The target is a DNAase from Vibrio: MIQVVTHDEGIKEQLREAFRACPDDFEVMEQAIEDGFVSIYLIHGDDYRLAVAGEVVGNDYFVWAVEGKGAVNASRELAAYVKSSGLDAITTKTYFPLVARLLKRLGNVSTTVQGDHQLLRWEV

The starting binder is a nanobody: QLQLVESGGGLVQAGGSMRLSCAASGSVDNDISGWHRQAPGKQRELVAAIFESITDYDDSVKGRFTISRDNTKNTVYLQMNSLKVEDTAVYYCARTELSTGDFQYWGQGTQVTVSS

This is the structural model for those sequences.
Amino acid sequence: MIQVVTHDEGIKEQLREAFRACPDDFEVMEQAIEDGFVSIYLIHGDDYRLAVAGEVVGNDYFVWAVEGKGAVNASRELAAYVKSSGLDAITTKTYFPLVARLLKRLGNVSTTVQGDHQLLRWEV
Amino acid sequence: QLQLVESGGGLVQAGGSMRLSCAASGSVDNDISGWHRQAPGKQRELVAAIFESITDYDDSVKGRFTISRDNTKNTVYLQMNSLKVEDTAVYYCARTELSTGDFQYWGQGTQVTVSS
């Protein structure tokens, strides 16, 4: 199940933990929420509960941050939702090569090095 | 405070097998678990990592080592097969979160010695 929770301040504050390596980006995300570009979704099922902040960029769904548990199963539900919405891919960035290698195992994921980070693109 | 305790190390002949265990004092959601090793005079290196059902291995151990986890016991395992003398090291379990790739919680280490 996917719920819109964009105005839940508790869930938004939980997402701050996703920005430990880049804390200034949390404030950028907050402004993007206020400007109406970023929404927060709660994706939950029997064995997973994941908060996702993201936005549509071009034909892709860009994920700013995730927090919770069961991220592999939750991300598959998100991928199905993104596909049913007519979008092409889920994208995100990471500064950590280990995270990039692990996320590439999810499926058809490509990476592009962009300075000090990698952009990951998962075709849905 | 999350505490990690390794067990299962010791002496083994080349070609043998050994299983390391890493018990955690609590549950950490969406964590990445890893095994590192440090041979004498070498830098510590990541050997294997697991996030939920997804695994990643250093090329030097791929096909010989298997990382796994048992969430009901809060335990991560490293099955080491076809051991080589160059696998001799102190093995550390460690954990980090998906949002950061810098391991924050470390065990004390367990010695693995592979004799020829």

The target's site has a hydrophobic patch, including V72, F96, L98, V99, L102 and L106, bordered by positive R101 and R105. Nearby lie the backbone of G70 to V72 and a mixed group of charges, E17, R20 and E67. Numbering is sequential along each chain, following no antibody scheme. Every structure and every effect of a change here comes from computer prediction, with nothing measured.

What does I54->L do in the binder's CDR2? It is predicted to boost binding greatly, and this mutant becomes the incumbent, the design to beat. Leucine keeps isoleucine's contacts with target V72, L102, R105 and L106 and also reaches L103, while binder D56 settles against target L102. The two side chains are isomers, so the advantage probably lies in shape, with leucine branching farther from the backbone.

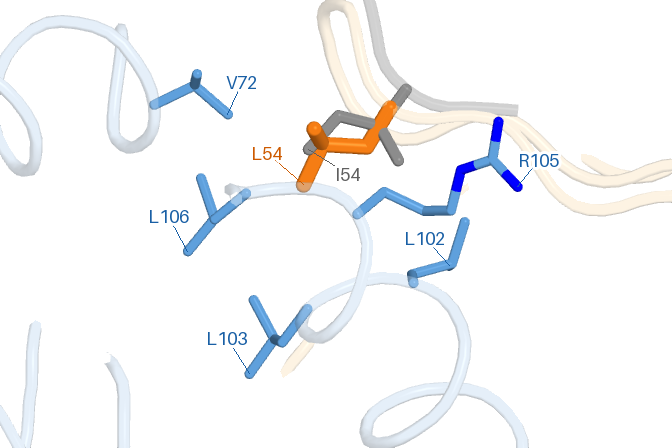
I54->L, with the old side chain gray, the new one orange, and target V72, L102, L103, R105 and L106 blue. Each close-up shows one of several predicted models, with close polar atoms joined by dashes; only those that persist from model to model count as bonds in the text.

How about S53->D in CDR2 with G101->H in CDR3? The pair is predicted to diminish binding sharply. Position 53 only grazes target V72 either way, but histidine meets target C22 and Y95, where glycine made little contact with anything. The binder shifts, and its L54 loses target L103, perhaps the price of accommodating the ring.

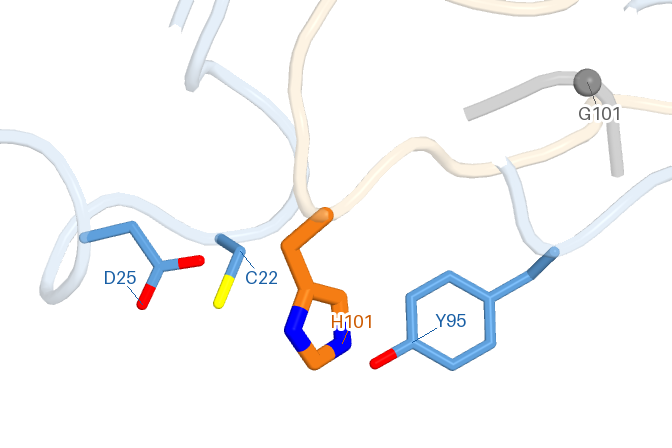
G101->H near target C22, D25 and Y95, with the old binder laid onto the new pose.

What if D29->K in CDR1 accompanies L54->W? Predicted binding falls steeply. Binder D29 lay against target G68 and L54 in the hydrophobic patch, but the mutant cannot be placed reliably. Tryptophan may be too bulky, though the lysine could also be responsible.

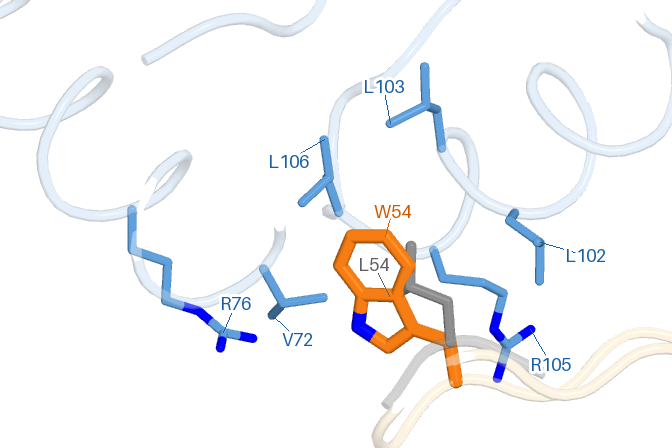
L54->W among target V72, R76, L102, L103, R105 and L106.

And D29->N with F103->L in CDR3? These too are predicted to diminish binding greatly. Asparagine replaces a repulsion from target E67 with a hydrogen bond, which looks favorable. However, binder position 103 leaves target L98 for R20 and A21, and the pose moves. One attractive contact evidently cannot vouch for a whole mutant.

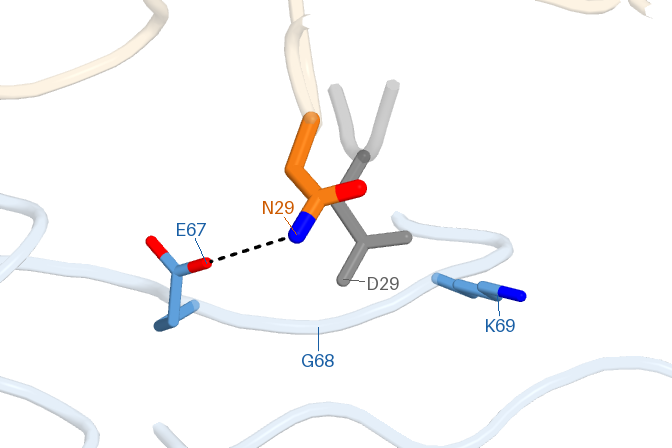
D29->N beside target E67, G68 and K69.

Where do I32->L in CDR1 and S99->I in CDR3 lead? They lead to much weaker modelled binding. Binder position 32 moves from target L102 to V99, and position 99 from target A18 to L103, which binder L54 no longer reaches. The added hydrophobic side chain may draw CDR3 into a different arrangement, but neither change is tested alone.

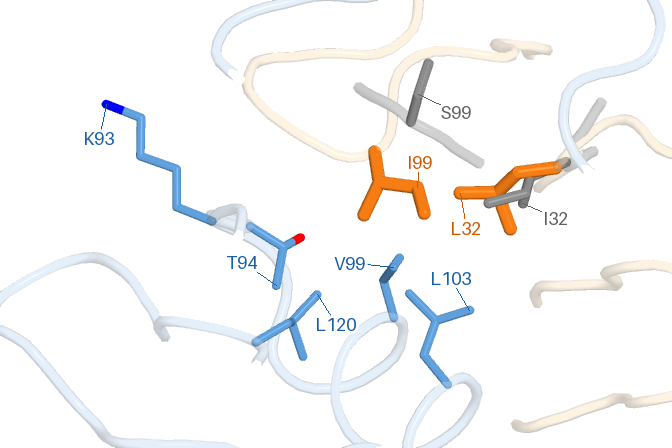
S99->I and I32->L with target K93, T94, V99, L103 and L120, the old binder laid onto the new pose.

What follows from A49->I in CDR2 and E97->W in CDR3? Binding is predicted to diminish a great deal. Isoleucine adds target L102 to alanine's contact with target L98, while tryptophan rests on target R20 without glutamate's salt bridge. Binder framework residue L46 also loses target L98. The added bulk apparently fails to repay these losses.

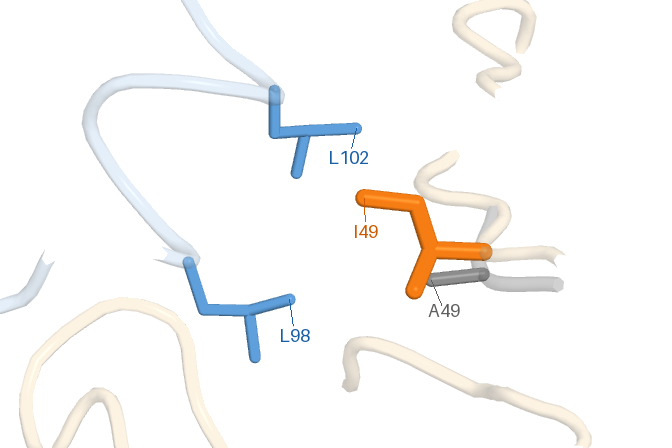
A49->I next to target L98 and L102.

How does I32->V fare with T100->D in CDR3? This mutant is predicted to boost binding and becomes the incumbent. Threonine hardly reached target R20, whereas aspartate lies against it and forms a salt bridge. The smaller valine eases away from target L102, and binder F103 gains target F96. The charge pair is a plausible cause, although valine may contribute.

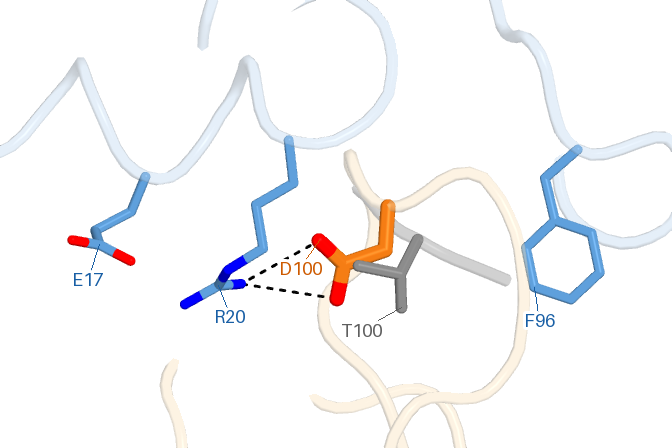
T100->D with target E17, R20 and F96.

What about D29->S together with E97->R? They are predicted to boost binding further, and both pass into the incumbent. Binder D29 sat near the like charge of target E67, to which serine now hydrogen-bonds. Binder E97 bridged to target R20 but lay close to E17 and E67; arginine bridges to E17 instead, at the cost of approaching R20. Binder S99 also gains a hydrogen bond to the backbone of target E17. Together, the changes probably relieve a crowding of negative charges.

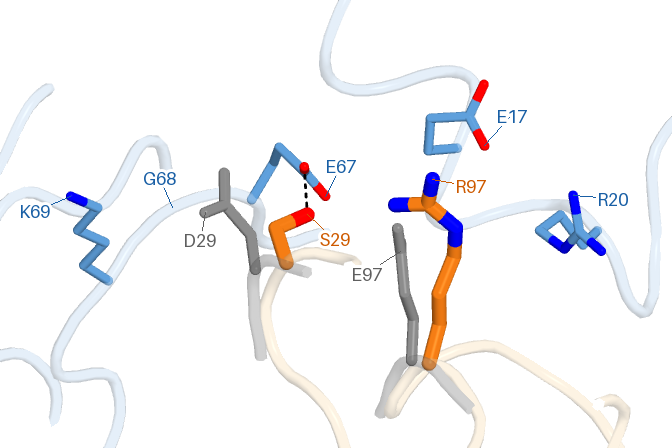
E97->R and D29->S with target E17, R20, E67, G68 and K69.

What happens with D56->A in CDR2 and D100->F? A large loss of binding is predicted. Alanine still touches target R101 and R105 but cannot keep aspartate's salt bridges to them. Position 100 gives up its bridge to target R20 and lands on W64 and K93 as the binder shifts. Those charge pairs likely helped hold the pose.

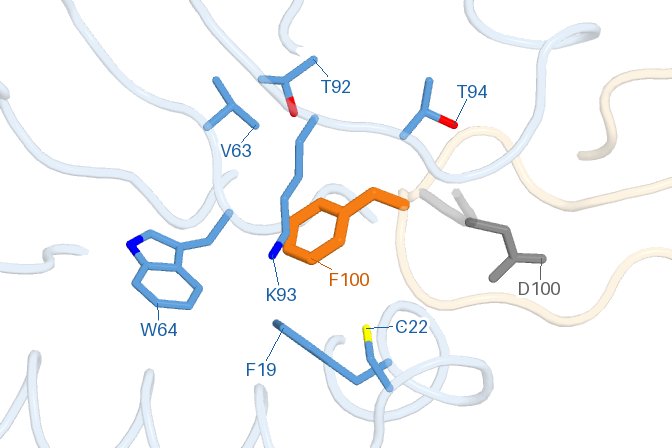
D100->F near target residues including W64 and K93, with the old binder laid onto the new pose.

What does Q104->G, in CDR3, do by itself? It is predicted to diminish binding severely. Glutamine only brushed target R20, and glycine makes no lasting contact, yet binder D56 loses target L102 and binder F103 loses target F96. Direct contacts explain little here; glycine may loosen the loop.

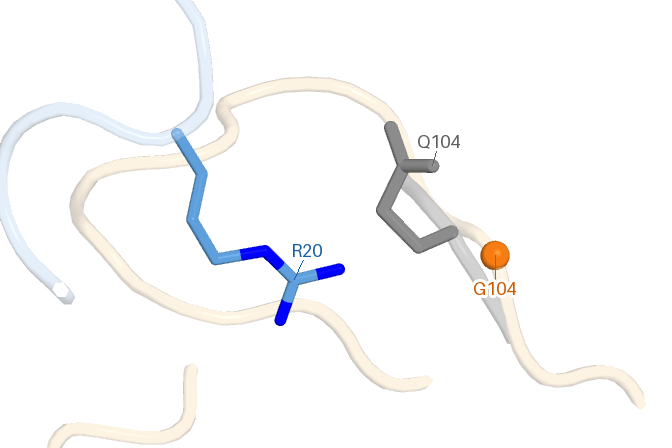
Q104->G beside target R20.

How do L54->E and the CDR3 change L98->M turn out? Computed binding is far weaker. The binder's leucines occupied the hydrophobic patch, L98 touching target V99, and without them no dependable pose emerges. Burying a charge at position 54 would probably be costly, though methionine's share is unknown.

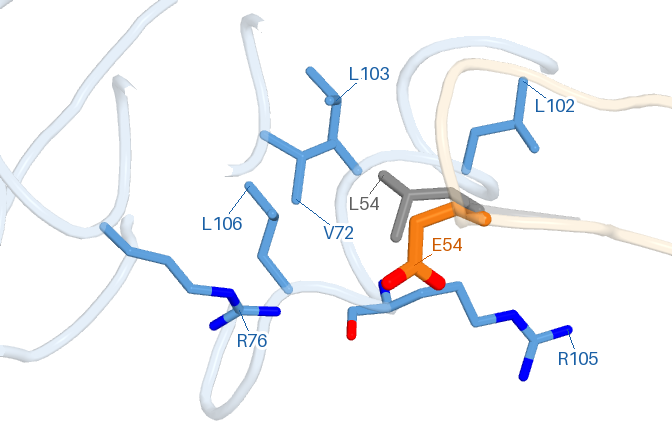
L54->E among target V72, R76, L102, L103, R105 and L106, with the mutant laid onto the earlier pose.

And L54->V alone? This change is predicted to diminish binding greatly. Valine retains target L102, R105 and L106 but falls short of V72 and L103. Since isoleucine also trails leucine, the position seems to need leucine's reach and shape as well as its hydrophobicity.

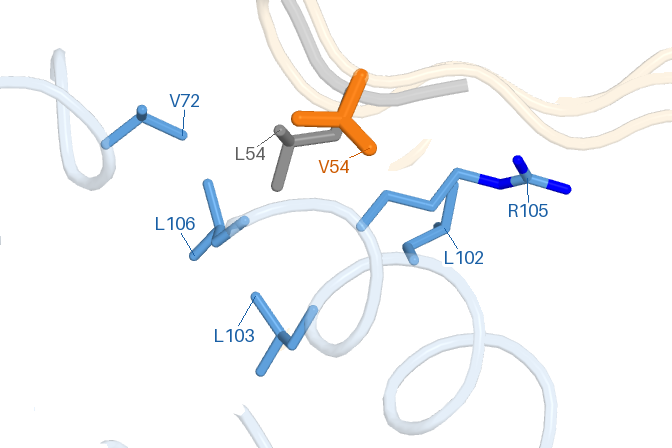
L54->V with target V72, L102, L103, R105 and L106.

What comes of Q104->D? Predicted binding drops far below the incumbent's. Aspartate turns a glancing contact with target R20 into a salt bridge, while binder N30 loses its hydrogen bond to the backbone of target G68. These contacts do not readily explain so large a drop, but both replacements suggest that glutamine supports the loop.

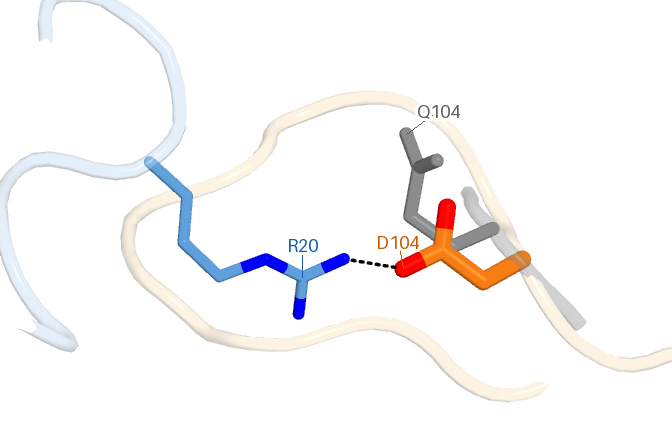
Q104->D beside target R20.

What is the effect of T55->A in CDR2 with S99->A? The mutant is predicted to diminish binding substantially. Position 55 keeps its backbone hydrogen bond to target R105. Position 99 stays on target A18 but loses its bond to the E17 backbone, and binder L54 and D56 slip off target L102. Serine's hydroxyl may matter, though its effect is not isolated.

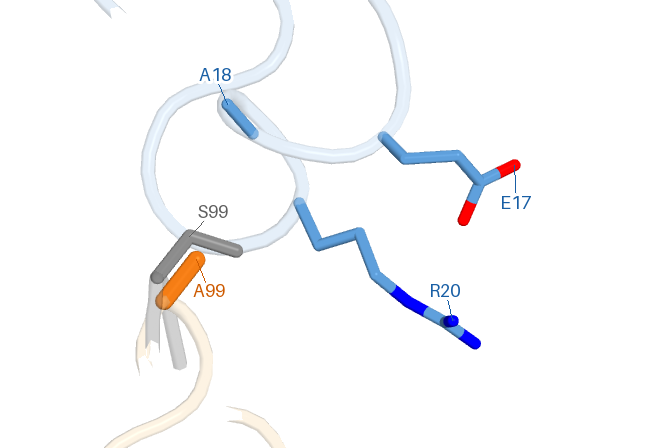
S99->A with target E17, A18 and R20.

How does the binder take E52->W in CDR2? Its expected binding weakens drastically. Glutamate nestled against target G70, A71 and V72 and hydrogen-bonded to their backbone; with tryptophan, the pose becomes uncertain. A carboxylate suits the exposed amide groups at the start of a helix, a role a large ring presumably cannot fill.

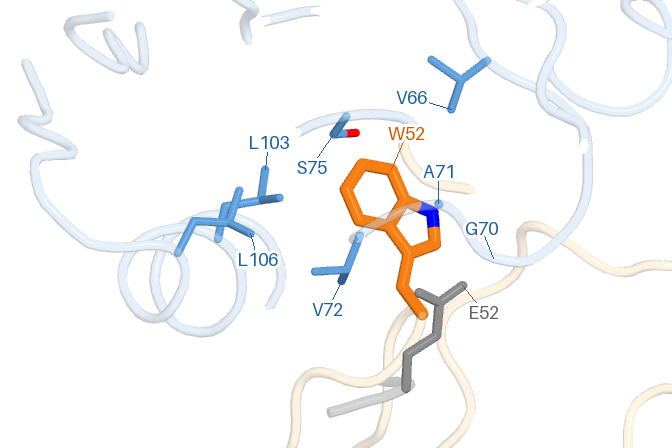
E52->W near target residues including G70, A71 and V72.

What do G101->A and D102->T bring to CDR3? Together they are predicted to diminish binding heavily. Alanine, like glycine, makes little contact. Threonine engages target Y95 and the A21 backbone, where aspartate merely skimmed target F96. Meanwhile binder L54 loses target L103 and binder T55 its bond to target R105, suggesting that CDR3 gains at CDR2's expense.

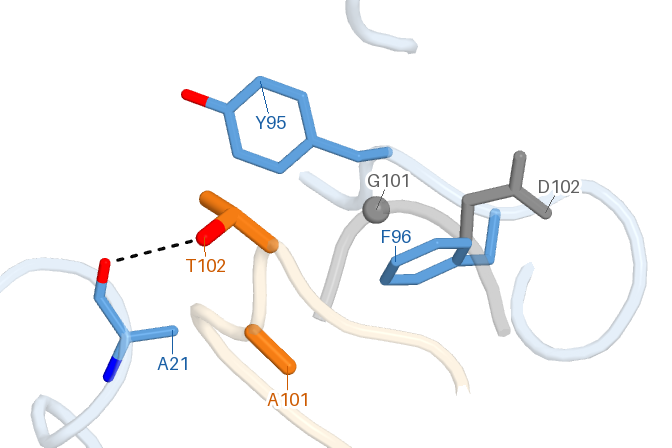
G101->A and D102->T with target A21, Y95 and F96, the old binder laid onto the new pose.

What about the binder's L98->V? Predicted binding is essentially unchanged, and the incumbent stays. Valine touches target V99 as leucine did, so a smaller hydrophobic residue seems sufficient. Elsewhere, binder F51 gains target L103, while binder S99 loses its bond to target E17.

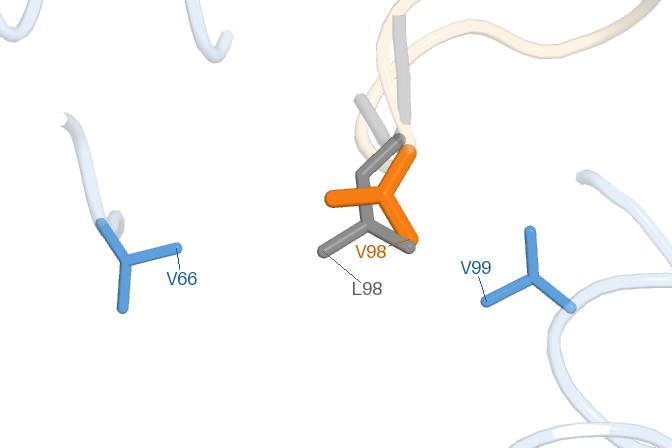
Binder L98->V beside target V66 and V99.

The best design overall carries D29->S, I32->V, I54->L, E97->R and T100->D. Its modelled interface is confident, and it is predicted to bind far better than the start.

Its sequence is: QLQLVESGGGLVQAGGSMRLSCAASGSVSNDVSGWHRQAPGKQRELVAAIFESLTDYDDSVKGRFTISRDNTKNTVYLQMNSLKVEDTAVYYCARTRLSDGDFQYWGQGTQVTVSS

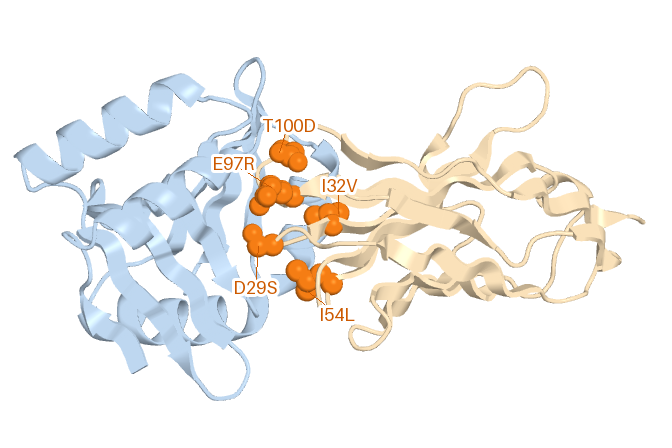
The whole final complex, with the target pale blue, the binder pale orange and side chains that differ from the start as orange spheres.

So what does this target want from a binder? In CDR2, the predictions favor leucine at 54 for the hydrophobic patch, glutamate at 52 for the backbone of target G70 to V72, and aspartate at 56 for target R101 and R105. Across the mixed charges they favor binder S29, R97 and D100, facing target E67, E17 and R20 respectively, though each arrived with a second change. They also favor keeping binder S99, F103 and Q104, with either leucine or valine at 98.

The predictions argue against shortening binder position 54 or putting a large ring at 52. Less certainly, because the changes came in pairs, they disfavor bulk or charge at 54, enlarging G101, and removing the acids at 56 and 100. Above all, they discourage new CDR3 contacts that come with a poorer fit of CDR2.